# An antibody Fv against an archaeal MarR regulator

A lysine near the N-terminus of the target, an archaeal MarR family transcriptional regulator, reaches between the antibody's two chains, where acids and tyrosines surround it.

Target sequence: MRISKEKKDKISEQILAYLYSINPKPAFTAHIAREIARDEEFVKKLLMKLKKKGLVTQIKKNPQGIDYSRRIRWKLSSQAYKIYKQNQ

Starting Fv: VH: EVQLQESGPGLAKPSQTLSLTCSVTGSSITEDDWNWIRKFPGNKLEYMGYIDDDGDIGYNPSLKSQISITRDTSKNHYYLQLNSVTTEDTATYYCARESDQSDYFDVWGTGTTVTVSS VL: DIVLTQSPASLPVSLGQRATISCRASKSVILLLMNQLHWYQQKPGQPPKPLIYLASKLDSGVPARFSGSGSGTDFTLNIHPVEEEDAATYYCQHGTSDDYTFGGGTKLEIK

The predicted pose of the binder on its target:
């Protein structure tokens, strides 16, 4: 299904609001997707775009080796948290 | 380095469909957001629309009945089609990439001028 | 839809002086915590060149004599000191969701 940029941005703001509410605890992609009632792969794509914008950070504390599955955790960047807090 | 180059007819007649191509090198069009902007005689800029990395489109509401943006991922091209043109569609047409950091256009093509006249 | 109003439309300035260009948005341009307001320079026969993004961040290779400020609805581009190569038309632009709009432009002229 095609989704407008306006809707993608509203969902992205919901992601940021959720991550703010649980800061400093990181959340798994699946957990974020459940909290905002959206598809996990779609949410992951939005989180990757938010990372490129410098608004979230990935937490990837994985063992070395041939790991085939690592669950990615996310939190607000320090910059995003500061800005969000200032606007409360 | 990403480079964009517009190509088009240079001249069109009123009521025709204008078709423009943006050729992209240095990046895959499936990885970024791609836009059309035009500049009128008199130096006003108008945003026309986008096709994003997912292939989703959005159009300026003032153009919605005329405009179509598509892409060909195998050629790494994206296209502008503007139906039923008038002399008011005379402009320089630019393709541009939206930055992945914000909603600004960080790479532009050189532009192609289209004159619509009888 | 958000309307951007630039002023002045024409700005004559002496070399070495300060040029100040205003861009006012009809609604806030904040999206994803950031002021989505950007500035471009365009010289005749050339495409627009990005100058400043997110209100105040200089694009790569832009001289430090360019600066941007403002938040929400009121934004300013400053050029100090003005140099000969700064003669151009300057545009502000916002992008919020599906709404991308340019200001009307300000033509900077060296007098």
């Amino acid at each position: 299904m095609r989704i407008s940029k306006e809707k993608k941005d509203k969902i992205s703001e919901q992601i940021l609001a959720y991550l703010y509410s649980i800061n400093p605890k990181p959340a798994f992609t699946a957990h974020i997707a459940r909290e905002i009632a959206r598809d996990e792969e779609f949410v992951k794509k939005l989180l990757m775009k938010l990372k490129k914008k410098g608004l979230v950070t990935q937490i990837k504390k994985n063992p070395q080796g041939i790991d085939y599955s690592r669950r990615i955790r996310w939190k607000l960047s320090s910059q995003a948290y500061k800005i969000y807090k200032q606007n409360q | 380095e990403v480079q964009l180059q517009e190509s088009g007819p240079g001249l069109a007649k009123p009521s025709q469909t204008l078709s423009l191509t943006c050729s992209v090198t240095g990046s895959s069009i499936t990885e970024d957001d791609w836009n059309w902007i035009r500049k009128f005689p008199g130096n006003k800029l108008e945003y026309m629309g986008y096709i994003d990395d997912d292939g989703d489109i959005g159009y300026n509401p003032s153009l919605k009945s005329q405009i179509s943006i598509t892409r060909d991922t195998s050629k790494n091209h994206y296209y502008l089609q503007l139906n039923s043109v008038t002399t008011e569609d005379t402009a320089t047409y630019y393709c541009a990439r939206e930055s992945d950091q914000s909603d600004y256009f960080d790479v532009w093509g050189t532009g192609t001028t289209v004159t619509v006249s009888s | 839809d958000i309307v951007l109003t630039q002023s002045p439309a024409s700005l004559p300035v002496s070399l070495g002086q300060r040029a100040t260009i205003s861009c006012r948005a009809s609604k806030s341009v904040i999206l994803l915590l950031m002021n989505q307001l950007h500035w471009y320079q365009q010289k005749p026969g050339q495409p627009p060149k990005p100058l400043i993004y997110l209100a105040s961040k200089l694009d790569s290779g832009v001289p430090a004599r360019f600066s941007g400020s403002g938040s929400g609805t009121d934004f300013t581009l400053n050029i100090h000191p003005v140099e000969e190569e700064d003669a151009a038309t300057y545009y502000c632009q916002h992008g919020t969701s599906d709404d991308y709009t340019f200001g009307g432009g300000t033509k900077l002229e060296i007098k």

Every structure, gain, loss and tie described here is computed rather than measured. Numbering runs sequentially along each chain, making that lysine target K5. Each variant is built on the best design so far, called the parent, and compared with it.

## CDR-H2 and the target's lysines

Problem: What follows from heavy-chain D53→A / light-chain K57→R / light-chain S97→A?

Solution: The variant ranks far worse. Heavy-chain D53's salt bridges to target K45 and K49 vanish, and neighbouring D54 lets go of target K8. The light-chain swaps preserve their contacts, with A97 adding a backbone hydrogen bond to target D9, so the missing acid is the likeliest cause.

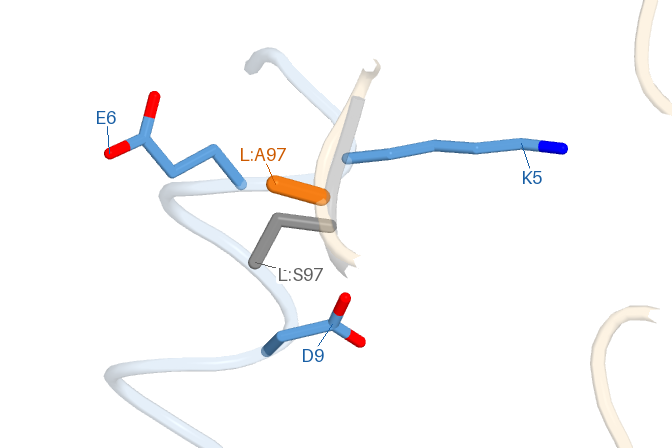
Light-chain S97→A beside target K5, E6 and D9, with the old side chain gray, the new one orange and target residues blue. Here and below, any dashes link polar atoms that lie close in one sampled model; the text goes by what most predictions agree on, which may be fewer bonds.

Problem: What does removing a hydroxyl through heavy-chain Y50→F do?

Solution: Predicted binding is reduced. The ring still rests against target K5 but cannot hydrogen-bond to its backbone. This swap stands alone, which points to that bond as valuable.

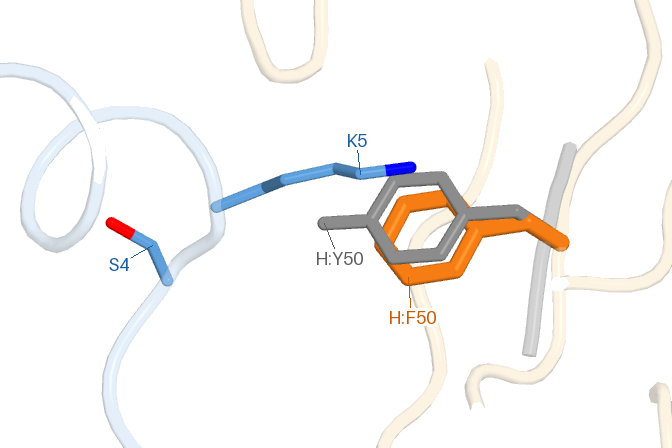
Heavy-chain Y50→F beside target S4 and K5.

Problem: How does heavy-chain Y50→P / heavy-chain D56→E / light-chain Y100→L fare?

Solution: It underperforms in silico. Glutamate keeps the salt bridge to target K8, but neither proline nor leucine replaces its tyrosine's hold on target K5. Nearby salt bridges also rearrange, so the cost may be shared.

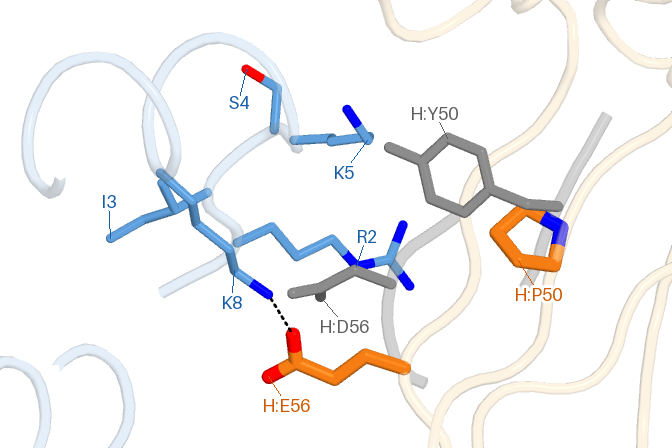
Heavy-chain D56→E / Y50→P with target R2, K5 and K8.

Problem: And heavy-chain D54→W / heavy-chain D100→E / light-chain L33→V?

Solution: Computed binding goes down. Tryptophan lies against target K8, F42, K45 and K49 but cannot form the aspartate's salt bridges. The shorter valine keeps target I83 and Y84 while losing L16 and A80. The glutamate's new bridge to target K52 apparently does not compensate.

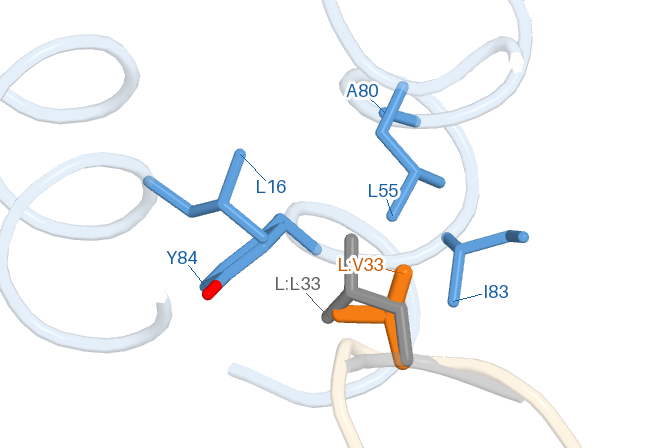
Light-chain L33→V among target L16, L55, A80, I83 and Y84.

## CDR-L1 and the target's helices

Problem: What happens with light-chain I30→F?

Solution: This variant is predicted to bind better and becomes the parent. Isoleucine has no lasting contact, whereas the larger ring reaches target N87. Light-chain L33 also gains target L55, although L32 of the same loop loses target L50. The added reach plausibly extends the packed surface.

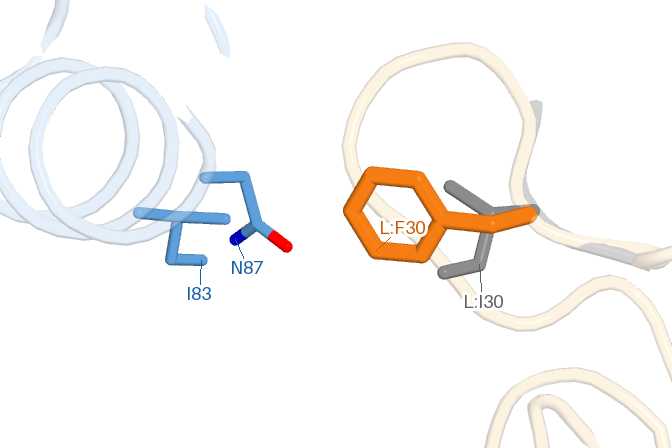
Light-chain I30→F near target I83 and N87.

Problem: Where does light-chain F30→W / L31→I / Y100→D land?

Solution: Predicted binding is essentially unchanged, and the parent stays. Tryptophan adds contact with target I83, isoleucine loses target E13, and aspartate fails to engage target K5 despite its opposite charge. Gains and losses may cancel.

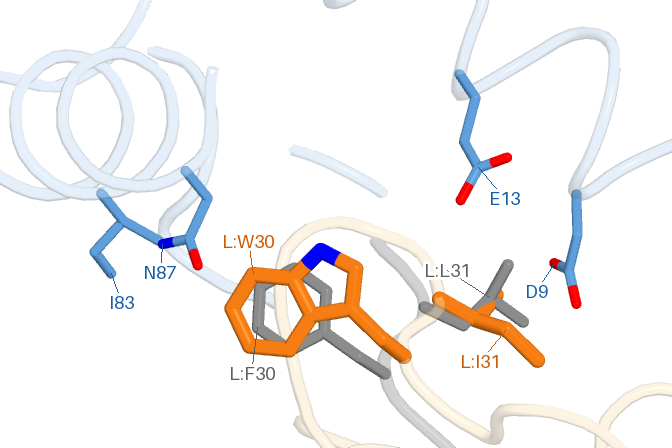
Light-chain F30→W / L31→I with target D9, E13, I83 and N87.

Problem: What about heavy-chain Y50→E / light-chain L32→F / light-chain D98→N?

Solution: The variant ranks far worse. Its placement on the target is too uncertain for new contacts to explain why. In the parent, the tyrosine and aspartate hydrogen-bond to the backbone of target K5 while the leucine sits against target S12 and E13, so separate footholds change at once.

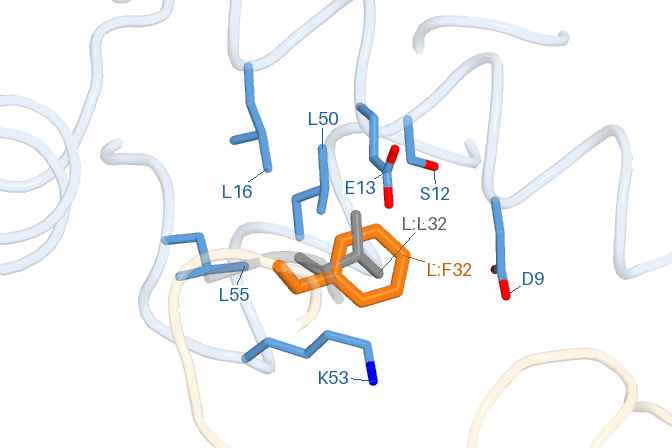
Light-chain L32→F with target S12, E13, L16 and their neighbours.

## CDR-H3 and the surrounding loops

Problem: How does heavy-chain I29→V / heavy-chain Q101→A / light-chain T96→I compare?

Solution: Computed binding goes up, and all three swaps carry forward. Alanine gives up glutamine's hydrogen bond to the backbone of target K52, and the other swapped positions stay out of steady contact. However, heavy-chain D100 gains a salt bridge to target K52 and a backbone hydrogen bond to target K53, which also pairs with heavy-chain D103. CDR-H3 may be settling its acids more favourably, though no single swap can take credit.

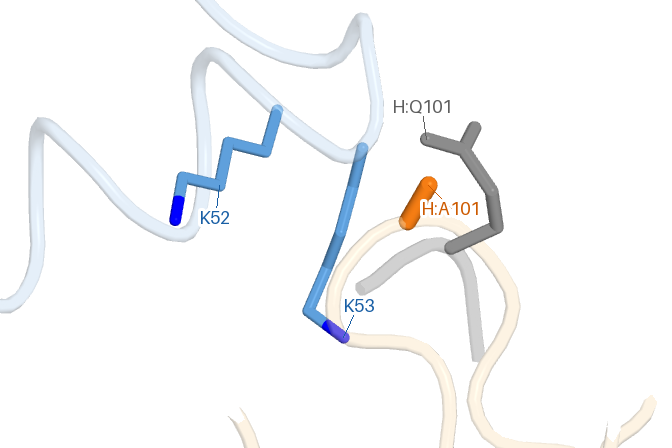
Heavy-chain Q101→A beside target K52 and K53.

Problem: What comes of heavy-chain D56→L / heavy-chain E98→W / light-chain L31→H?

Solution: It is predicted to bind worse. The new leucine still touches target R2 but forfeits the salt bridge to K8, and tryptophan finds no stable partner. Histidine hydrogen-bonds to target D9 but loses target E13, to which light-chain L32 also loses its backbone bond. Any of these losses could contribute.

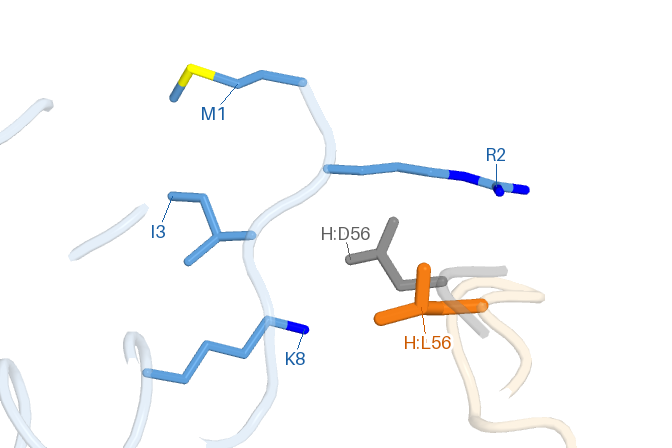
Heavy-chain D56→L with target M1, R2, I3 and K8.

Problem: Which way does heavy-chain G55→W / heavy-chain E98→K / light-chain L33→T move the prediction?

Solution: Predicted binding is reduced. Tryptophan, like glycine, only grazes target R2, and the new lysine puts positive charge beside target K5. Small, polar threonine loses target L16, L55 and A80. Repulsion and poorer hydrophobic coverage are both plausible causes.

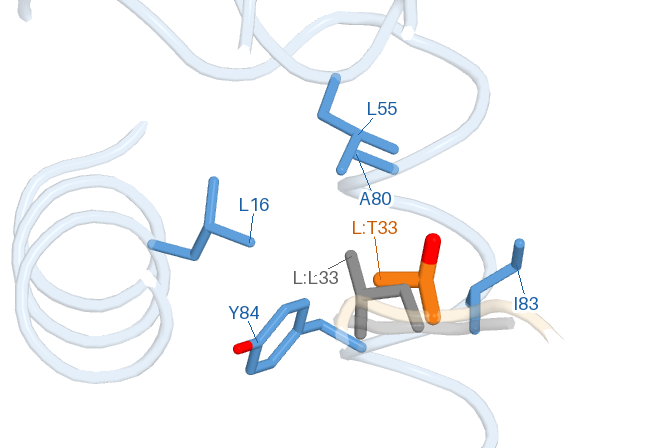
Light-chain L33→T among target L16, L55, A80, I83 and Y84.

Problem: What is the effect of heavy-chain D54→G / heavy-chain D103→E / light-chain Y100→L?

Solution: The variant ranks worse. The longer glutamate bridges target K5 as well as K53, but approaches the acidic target D9. Glycine abandons target K8 and K45, and leucine loses target K5. Heavy-chain D53 also releases target K49, again suggesting a cost to disturbing the CDR-H2 acids.

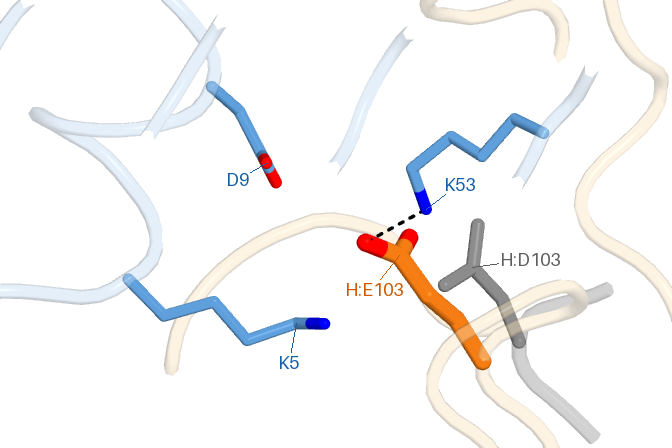
Heavy-chain D103→E with target K5, D9 and K53.

## The rim and CDR-L3

Problem: How does heavy-chain G55→S / light-chain F30→Y / light-chain S97→D turn out?

Solution: It underperforms the parent in silico. The new serine makes no lasting contact, tyrosine trades packing against target N87 for a hydrogen bond, and aspartate brings negative charge beside target E6. Either light-chain swap could account for the decline.

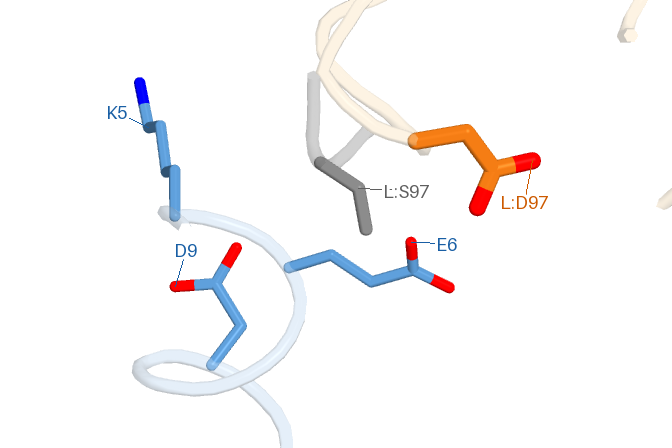
Light-chain S97→D beside target K5, E6 and D9.

Problem: What does light-chain M34→Q do?

Solution: Computed binding holds about level, and the swap is not kept. Methionine only brushes target K53 and L55 in this parent, so little seems lost when glutamine makes no steady contact.

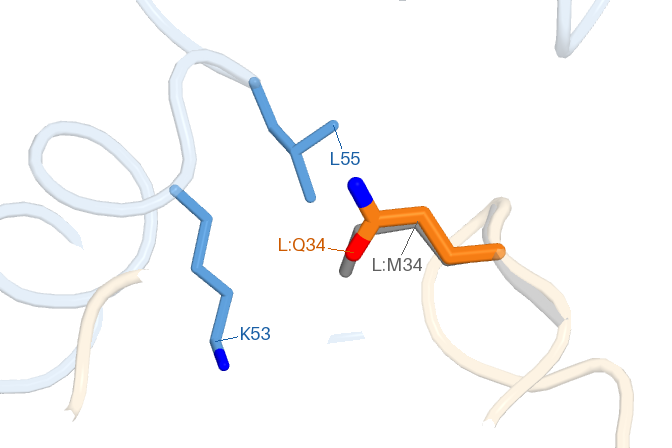
Light-chain M34→Q near target K53 and L55.

Problem: And heavy-chain I57→N?

Solution: It ranks about the same, leaving the parent in place. Both side chains merely skim target R2, which probably explains the indifference to polarity.

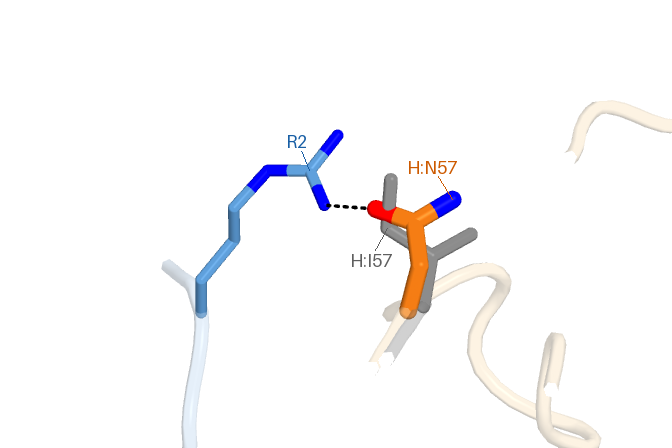
Heavy-chain I57→N near target R2.

Problem: What results from heavy-chain D33→T / light-chain G95→S / light-chain S97→G?

Solution: Predicted binding is improved, and these swaps are kept. Light-chain S95 makes a backbone hydrogen bond to target K5 that glycine lacks. Threonine gives up only a faint touch on that lysine, and the new glycine loosens contact with target E6. The added bond may help, but light-chain Y100 loses its own to target K5, so the contacts explain the gain only partly.

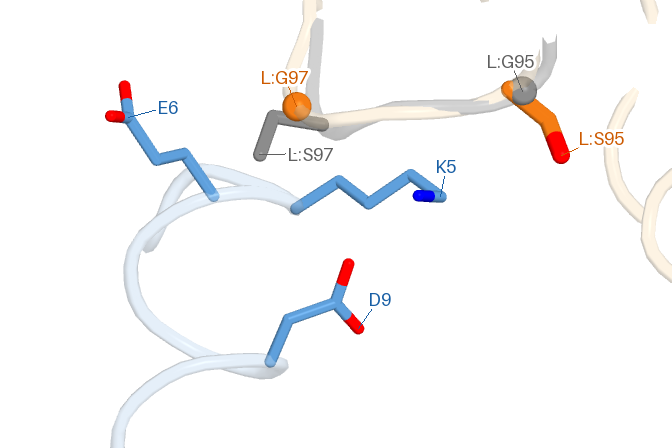
Light-chain S97→G / G95→S with target K5, E6 and D9.

## The whole interface

That last variant is the best overall and ranks far better than the start. It carries heavy-chain I29→V / D33→T / Q101→A and light-chain I30→F / G95→S / T96→I / S97→G.

Final Fv: VH: EVQLQESGPGLAKPSQTLSLTCSVTGSSVTEDTWNWIRKFPGNKLEYMGYIDDDGDIGYNPSLKSQISITRDTSKNHYYLQLNSVTTEDTATYYCARESDASDYFDVWGTGTTVTVSS VL: DIVLTQSPASLPVSLGQRATISCRASKSVFLLLMNQLHWYQQKPGQPPKPLIYLASKLDSGVPARFSGSGSGTDFTLNIHPVEEEDAATYYCQHSIGDDYTFGGGTKLEIK

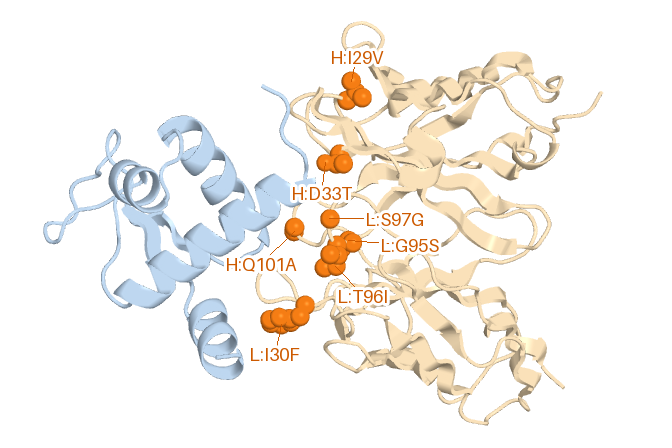
The final complex, with the target pale blue, the binder pale orange and side chains that differ from the start as orange spheres.

What does this target want? The predictions favour acids facing its lysines: heavy-chain D52, D53, D54 and D56 for target K8, K45 and K49, and heavy-chain D100 and D103 for target K52 and K53. Around target K5 they favour hydrogen bonds, most clearly from the heavy-chain Y50 hydroxyl, joined by light-chain S95 and D98.

Along the helices they favour hydrophobic reach: phenylalanine at light-chain position 30, then leucines at 31 to 33, the last spanning target L16, L55, A80, I83 and Y84.

The predictions argue against removing the heavy-chain Y50 hydroxyl. Less certainly, because those swaps come in groups, they also argue against stripping acids from CDR-H2, shrinking light-chain L33, and adding like charges beside target K5 or E6.